The target is small ribosomal subunit protein bS18 from Prochlorococcus marinus.

Target sequence: MPNSIFKKQLSPIKPGDPIDYKDVELLKKFITERGKILPRRMTGLTSKQQRDLTLAVKRARIVALLPFVNPEG

Starting antibody Fv: VH: QVQLQQSGPRLVRPSQTLSLTCAISGDSISSGSALWSWIRQSPSRGLEWLGRTYLDGSWENEYAVSVKSRITVNPDTSRNQFTLQLNSVTPEDTALYYCARTLARRKEIRIDYWGQGTLVTVSS VL: QSALTQPASVSGSPGQSITISCTGTSSDELDLELVTWYQQHPDKAPKVLLYYVNKRASGVSSRFSGSKSGNTASLTISGLQAEDQADYHCSSLGRDVEWVFGGGTKLTVL

Structure prediction before any mutation:
């Protein structure tokens, strides 16, 4: 059977793999155009992965690799 | 140009709250890509980052672990300033206190403007 | 002890080159690609020299250069001048997005 039965993987980040704040292309998959981090129900990440993603995105913003979120208005 | 002007008392008694204000001119505290920090310097510990406030969708704060239980940094957008409150001070908190702006834009991150410094002595 | 270690002092003669090191304890806690160097003359606030290891701030002489190898970042001052006598600090951003400073290095120009 040529079809992959592993298409059910919902996350591009394997358990235990680090989330690198410098990997901007990876981080952009988990944020909106405005820069908001997608909620866990949409990312499909574990609780630990979601926390690590949040820290990586925050770190990337502080070092100017990602933009800050604009205020509503 | 951007200027940071500090104010506040220079003598604080132990167990009291140290309060300092940093007034900003030439920039807005609500500007994107800027983080507003307090840093102190003493002979025994050198430079020590204490905490910051910045606007990232909403106002955010980060504090150094060493002072996290005692520190508050607040923006005041109407007066274009931010404050430091450090509770329950001891003589170990005697230091030269600086407010500072960290620029984080266009792949630049650096503390590019510093206040004039306020030497705060904690003594009976 | 700071998570960034600097020598307490270094010295050099005018015209020479000197190097100040800044060594981290663990790459998991600090990313040395974010190292920033500051110069501080007596009674003055620190002034940024380099950021992102080797990028010079506006108005900073090309005599100041930076590098990184492994867990150590370095500031090199070439063509040493009397005005370079100052304290030098390194910093980086920690995992919990806190700024961490080294202990500082006093440079004496002989």
């Amino acid at each position: 059977m040529p079809n992959s039965i592993f298409k059910k993987q919902l996350s591009p980040i394997k358990p235990g793999d680090p989330i690198d704040y410098k990997d901007v292309e990876l981080l952009k998959k988990f944020i909106t155009e405005r820069g908001k981090i997608l909620p866990r129900r949409m990312t499909g990440l574990t609780s630990k992965q979601q926390r690590d993603l949040t820290l990586a995105v925050k770190r990337a913003r502080i070092v100017a690799l990602l933009p800050f979120v604009n205020p509503e208005g | 140009q951007v200027q940071l002007q500090q104010s506040g008392p220079r003598l604080v008694r132990p167990s009291q709250t140290l309060s300092l204000t940093c007034a900003i001119s030439g920039d807005s505290i609500s500007s994107g890509s800027a983080l507003w920090s307090w840093i102190r310097q003493s002979p025994s510990r050198g430079l020590e980052w204490l905490g910051r406030t910045y606007l990232d969708g909403s106002w955010e704060n980060e504090y150094a672990v060493s002072v996290k239980s005692r520190i508050t940094v607040n923006p005041d957008t109407s007066r274009n300033q931010f404050t430091l409150q450090l509770n329950s001070v001891t003589p170990e908190d005697t230091a030269l206190y600086y407010c500072a702006r960290t620029l984080a834009r266009r792949k630049e991150i650096r503390i590019d403007y510093w206040g004039q410094g306020t030497l705060v002595t904690v003594s009976s | 002890q700071s998570a960034l270690t600097q020598p307490a002092s270094v010295s050099g003669s005018p015209g020479q080159s000197i190097t100040i090191s800044c060594t981290g304890t663990s790459s998991d806690e600090l990313d040395l690609e974010l190292v920033t160097w500051y110069q501080q003359h007596p009674d003055k606030a620190p002034k940024v020299l380099l950021y992102y290891v080797n990028k010079r701030a506006s108005g900073v002489s090309s005599r100041f250069s930076g590098s990184k190898s492994g867990n150590t970042a370095s500031l090199t001052i070439s063509g040493l001048q009397a005005e370079d006598q100052a304290d030098y600090h390194c910093s980086s951003l920690g995992r919990d997005v806190e700024w961490v400073f080294g202990g500082g290095t006093k440079l004496t120009v002989l």

Every structure and binding outcome described here comes from computation, not measurement.

## Variant 1: VL position 34

The swap p.Leu34Phe in VL CDR1 (each chain is numbered sequentially) is predicted to boost binding over the starting design. Leucine rests against target Val63, while phenylalanine keeps that contact and also reaches target Lys22. The broader ring probably covers more nonpolar surface, including the hydrocarbon part of the lysine. This variant becomes the parent, the design on which further swaps are made and against which they are judged.

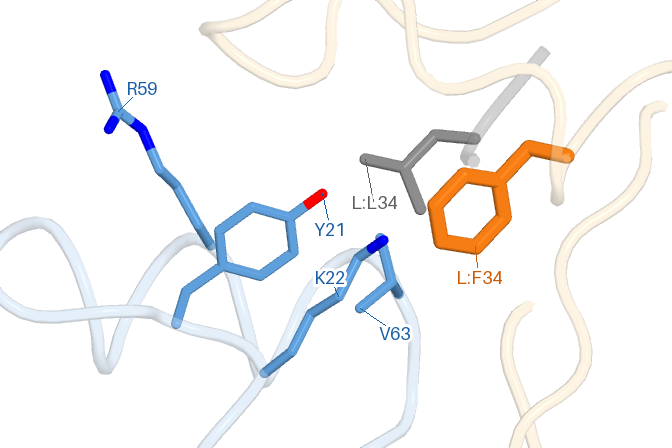
VL p.Leu34Phe, with the old side chain in gray, the new one in orange, and target Tyr21, Lys22, Arg59 and Val63 in blue. The close-ups each come from a single predicted structure, whose polar contacts are dashed; the text counts only contacts that most of the models share.

## Variant 2: VH position 52

With p.Arg52Phe in VH CDR2, predicted binding is reduced. Both side chains lie against target Ile62, so the ring finds no new partner. VL CDR3 gains contacts with target Arg59 and Val63, but VH Leu35, Leu55 and Gly57 lose theirs with target Ile62, Pro71 and Val69, respectively. The rigid ring may seat VH less well than the flexible arginine, which stays.

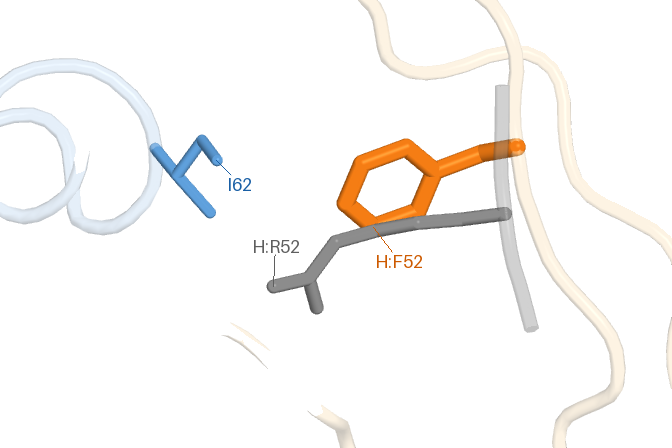
VH p.Arg52Phe beside target Ile62.

## Variant 3: VH position 54

The variant carrying p.Tyr54Asp in VH CDR2 underperforms in silico by a wide margin. In the parent, tyrosine sits against target Ile62 and Phe68. With aspartate, the binder cannot be placed reliably, so its new contacts are unknown. A short, charged side chain is probably a poor substitute for a ring on this hydrophobic patch. Tyrosine is retained.

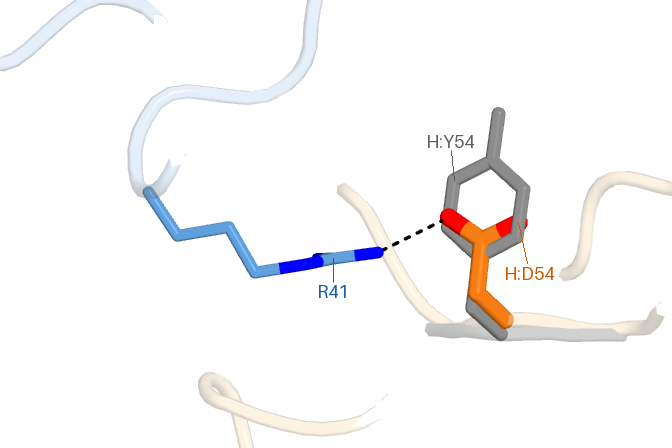
VH p.Tyr54Asp, with the parent overlaid on the new pose and target Arg41 drawn.

## Variant 4: VH position 109

For p.Ile109Val in VH CDR3, the predicted effect is positive. Isoleucine touches target Ile62 and Val63, whereas valine touches only Val63, so the contacts alone do not explain the gain. One possibility is that the smaller branched side chain fits more comfortably against the target helix. The swap is carried forward.

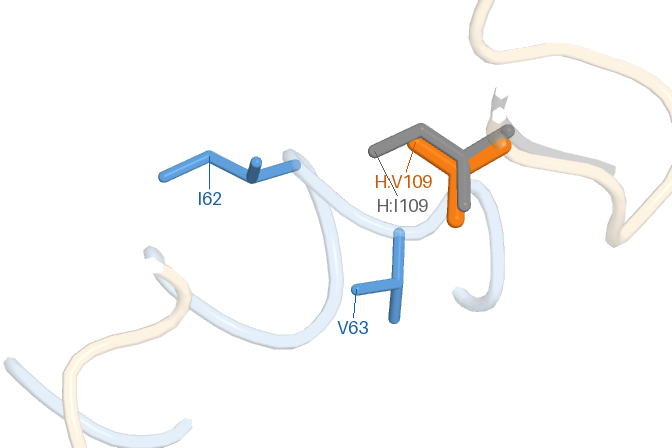
VH p.Ile109Val with target Ile62 and Val63.

## Variant 5: VL position 94

Predicted binding is essentially unchanged by p.Gly94Ala in VL CDR3. Neither residue makes a persistent contact with the target. Nearby, VL Asp96 loses its salt bridge to target Arg59 at no evident cost, which suggests that this pairing is dispensable. The parent keeps glycine.

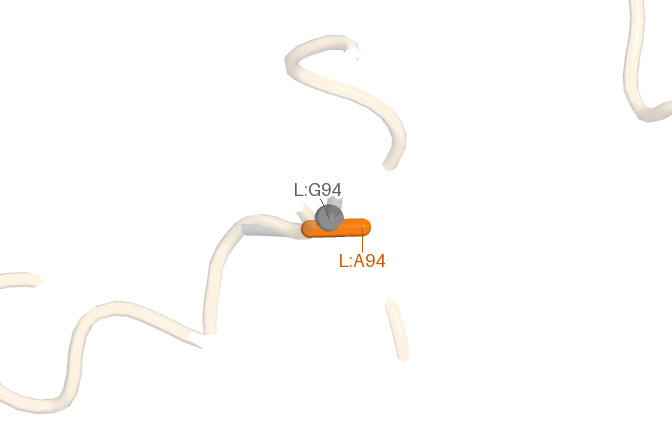
VL p.Gly94Ala, with no target residue near enough to draw.

## Variant 6: VH position 32

The swap p.Gly32Ser in VH CDR1 performs about as well as the parent in silico. Serine, like glycine, only grazes target Phe68. The backbone hydrogen bond between VH Gly57 and target Val69 disappears without a clear penalty. A small side chain seems tolerated here, but the swap is not adopted.

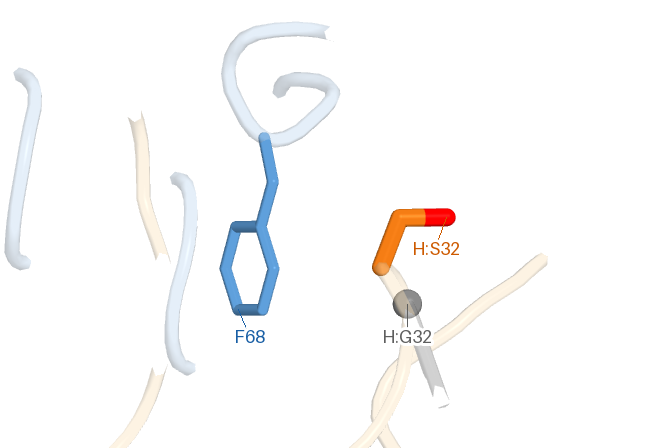
VH p.Gly32Ser near target Phe68.

## Variant 7: VH position 107

In VH CDR3, p.Lys107Asp is predicted to diminish binding. The lysine's backbone forms a hydrogen bond with the backbone of target Ala64, while aspartate has no lasting target contact. Elsewhere, the salt bridge to target Lys58 passes from VH Glu60 to VH Glu62, and VL gains hydrogen bonds to target Tyr21 and Arg59. Since the bond to Ala64 involves only main-chain atoms, the charge reversal may act by altering how the loop sits. Lysine stays.

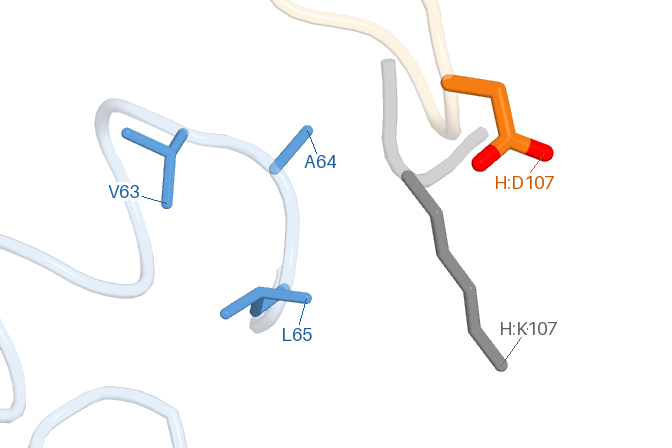
VH p.Lys107Asp alongside target Val63, Ala64 and Leu65.

## Variant 8: VH position 56

The predicted effect of p.Asp56Leu in VH CDR2 is strongly negative. Aspartate lies against target Arg61 and Phe68, forms a salt bridge with that arginine, and hydrogen-bonds to the backbone of target Val69. Leucine preserves the packing but can make neither polar interaction. Despite some new contacts elsewhere, VH Leu35 and Tyr54 also part from target Phe68, and VH Arg52 from target Ile62. The carboxylate appears to anchor the surrounding hydrophobic contacts, and it is retained.

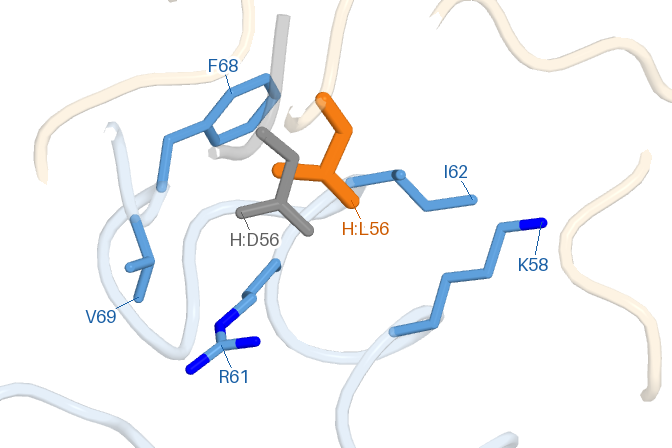
VH p.Asp56Leu among target Lys58, Arg61, Ile62, Phe68 and Val69.

## Variant 9: VL position 31

With p.Asp31Glu in VL CDR1, predicted binding stays about the same. Either acid forms a salt bridge with target Lys22, whose flexible side chain can presumably accommodate the extra length. The parent keeps aspartate.

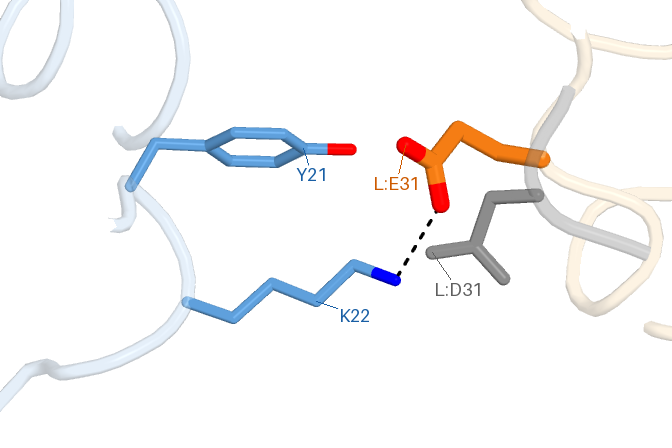
VL p.Asp31Glu with target Tyr21 and Lys22.

## Variant 10: VH position 55

The predicted effect of p.Leu55Met in VH CDR2 is neutral. Both residues rest on target Pro71, and methionine reaches nothing further. These similarly sized nonpolar side chains seem interchangeable against the proline ring, and leucine remains.

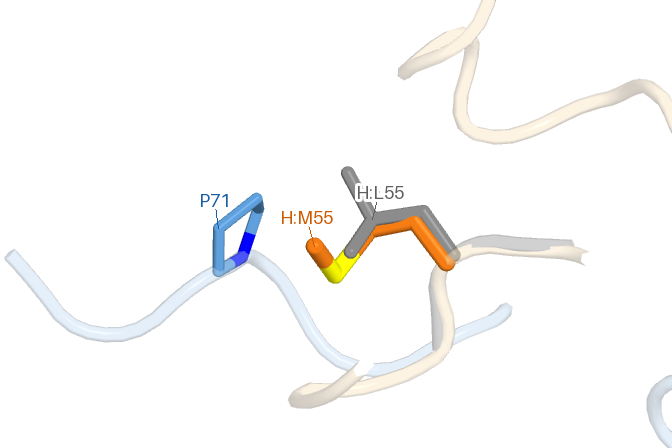
VH p.Leu55Met next to target Pro71.

## Variant 11: VH position 32

The swap p.Gly32Trp in VH CDR1 underperforms the parent in silico. Where glycine only brushes target Phe68, tryptophan spreads over Phe68, Val69 and Asn70, and other VH residues add packing too. The backbone bond from VH Gly57 to target Val69 is lost, but serine at position 32 loses it without penalty, so that is an insufficient explanation. The bulky ring may instead impose strain that outweighs its added contacts. Glycine is kept.

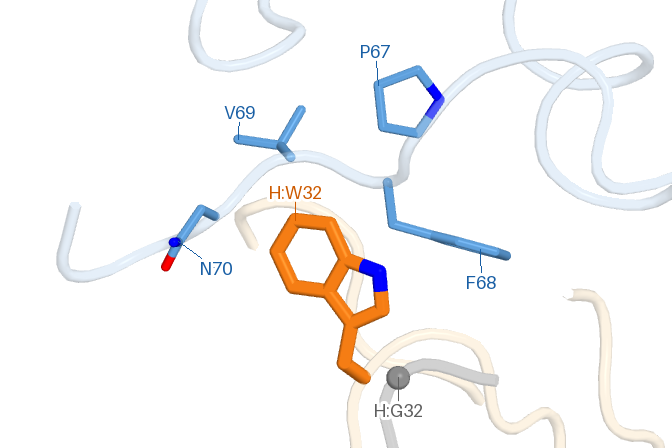
VH p.Gly32Trp beside target Pro67, Phe68, Val69 and Asn70.

## Variant 12: VL position 95

Predicted binding is reduced by p.Arg95Asp in VL CDR3. Arginine only skims target Arg59, and an acid might seem a better neighbor for it. Yet aspartate makes a backbone hydrogen bond there and no salt bridge. VL Asp96 and Val97 both lose hold of target Arg59, and VH Tyr54 leaves target Ile62. These losses probably outweigh new contacts with target Tyr21, Ala64 and Asn70, and the swap is dropped.

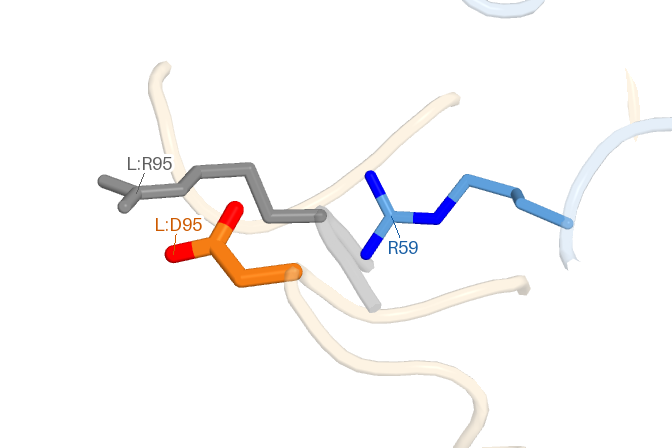
VL p.Arg95Asp near target Arg59.

## Variant 13: VL position 35

With p.Val35Leu in VL CDR1, predicted binding is slightly improved. Neither residue consistently touches the target, so direct contacts do not account for the difference. Leucine might subtly adjust the loop that presents the adjacent VL Phe34. This variant becomes the parent.

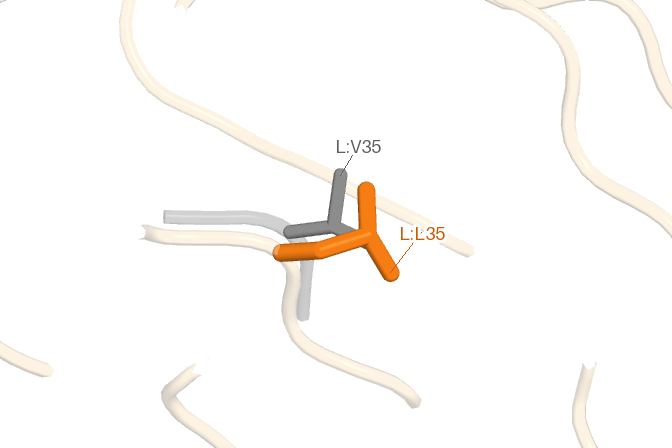
VL p.Val35Leu, with no target residue within drawing range.

## Variant 14: VH position 109

For p.Val109Pro in VH CDR3, the predicted effect is negative. Valine sits against target Val63, which proline hardly reaches, and the binder shifts on the target. VH Leu35 and Tyr54 lose target Phe68, while VH Arg52 leaves target Ile62 and approaches the like charge of target Arg59. Proline's constrained backbone may distort the loop in a way that trimming isoleucine to valine does not. Valine stays.

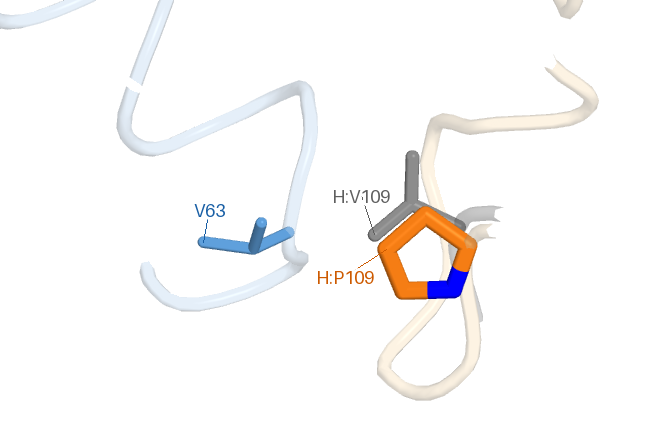
VH p.Val109Pro near target Val63, with the parent overlaid on the new pose.

## Variant 15: VH position 57

The swap p.Gly57Trp in VH CDR2 leaves predicted binding about level with the parent. Tryptophan preserves glycine's main-chain hydrogen bond to target Val69 and adds packing against Val69, Asn70 and Pro71. Covering this loop near the target's C-terminus seems to offer little net benefit, and the swap is not taken up.

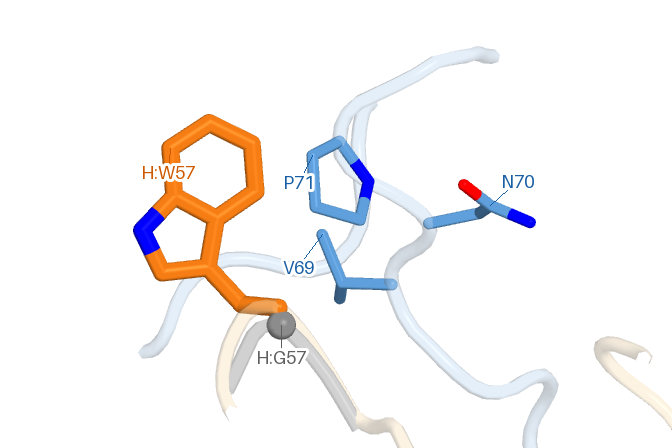
VH p.Gly57Trp with target Val69, Asn70 and Pro71.

## The resulting design and what the predictions favor

The best design combines VL p.Leu34Phe, VH p.Ile109Val and VL p.Val35Leu. It far outperforms the starting design in silico, although its interface is modelled with only moderate confidence.

Final Fv: VH: QVQLQQSGPRLVRPSQTLSLTCAISGDSISSGSALWSWIRQSPSRGLEWLGRTYLDGSWENEYAVSVKSRITVNPDTSRNQFTLQLNSVTPEDTALYYCARTLARRKEVRIDYWGQGTLVTVSS VL: QSALTQPASVSGSPGQSITISCTGTSSDELDLEFLTWYQQHPDKAPKVLLYYVNKRASGVSSRFSGSKSGNTASLTISGLQAEDQADYHCSSLGRDVEWVFGGGTKLTVL

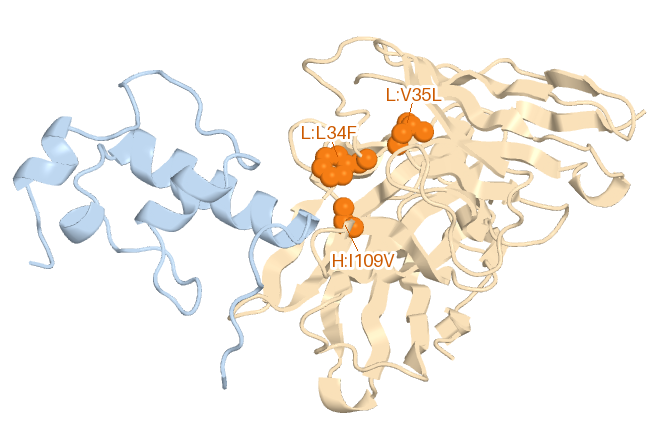
The whole final complex, with the target in pale blue, the binder in pale orange and the side chains that differ from the start as orange spheres.

The predictions favor a binder that covers the hydrophobic patch of target Ile62, Val63 and Phe68 with well-fitted side chains. That means aromatic rings at VH 54 and VL 34, and a compact branched residue at VH 109, where valine is preferred to both isoleucine and proline. VH Leu35 and VL Val97 also contact this patch, though neither is tested by a swap. Leucine at VL 35 adds a slight, apparently indirect advantage.

Among polar residues, the clearest preference is for VH Asp56, which engages both target Arg61 and the Val69 backbone. The predictions also favor keeping VH Arg52 against target Ile62, VH Lys107 with its backbone bond to target Ala64, and VL Arg95. Acids at VL 31 and 33 pair with target Lys22, and either aspartate or glutamate serves at 31.

The swaps most worth avoiding are aspartate for VH Tyr54 and leucine for VH Asp56. Proline at VH 109 and phenylalanine at VH 52 are also disfavored, as is aspartate at VH 107 or VL 95, despite the basic residues in the target site. Extra bulk toward target residues 69 to 71 brings no predicted gain: tryptophan is neutral at VH 57 and unfavorable at VH 32.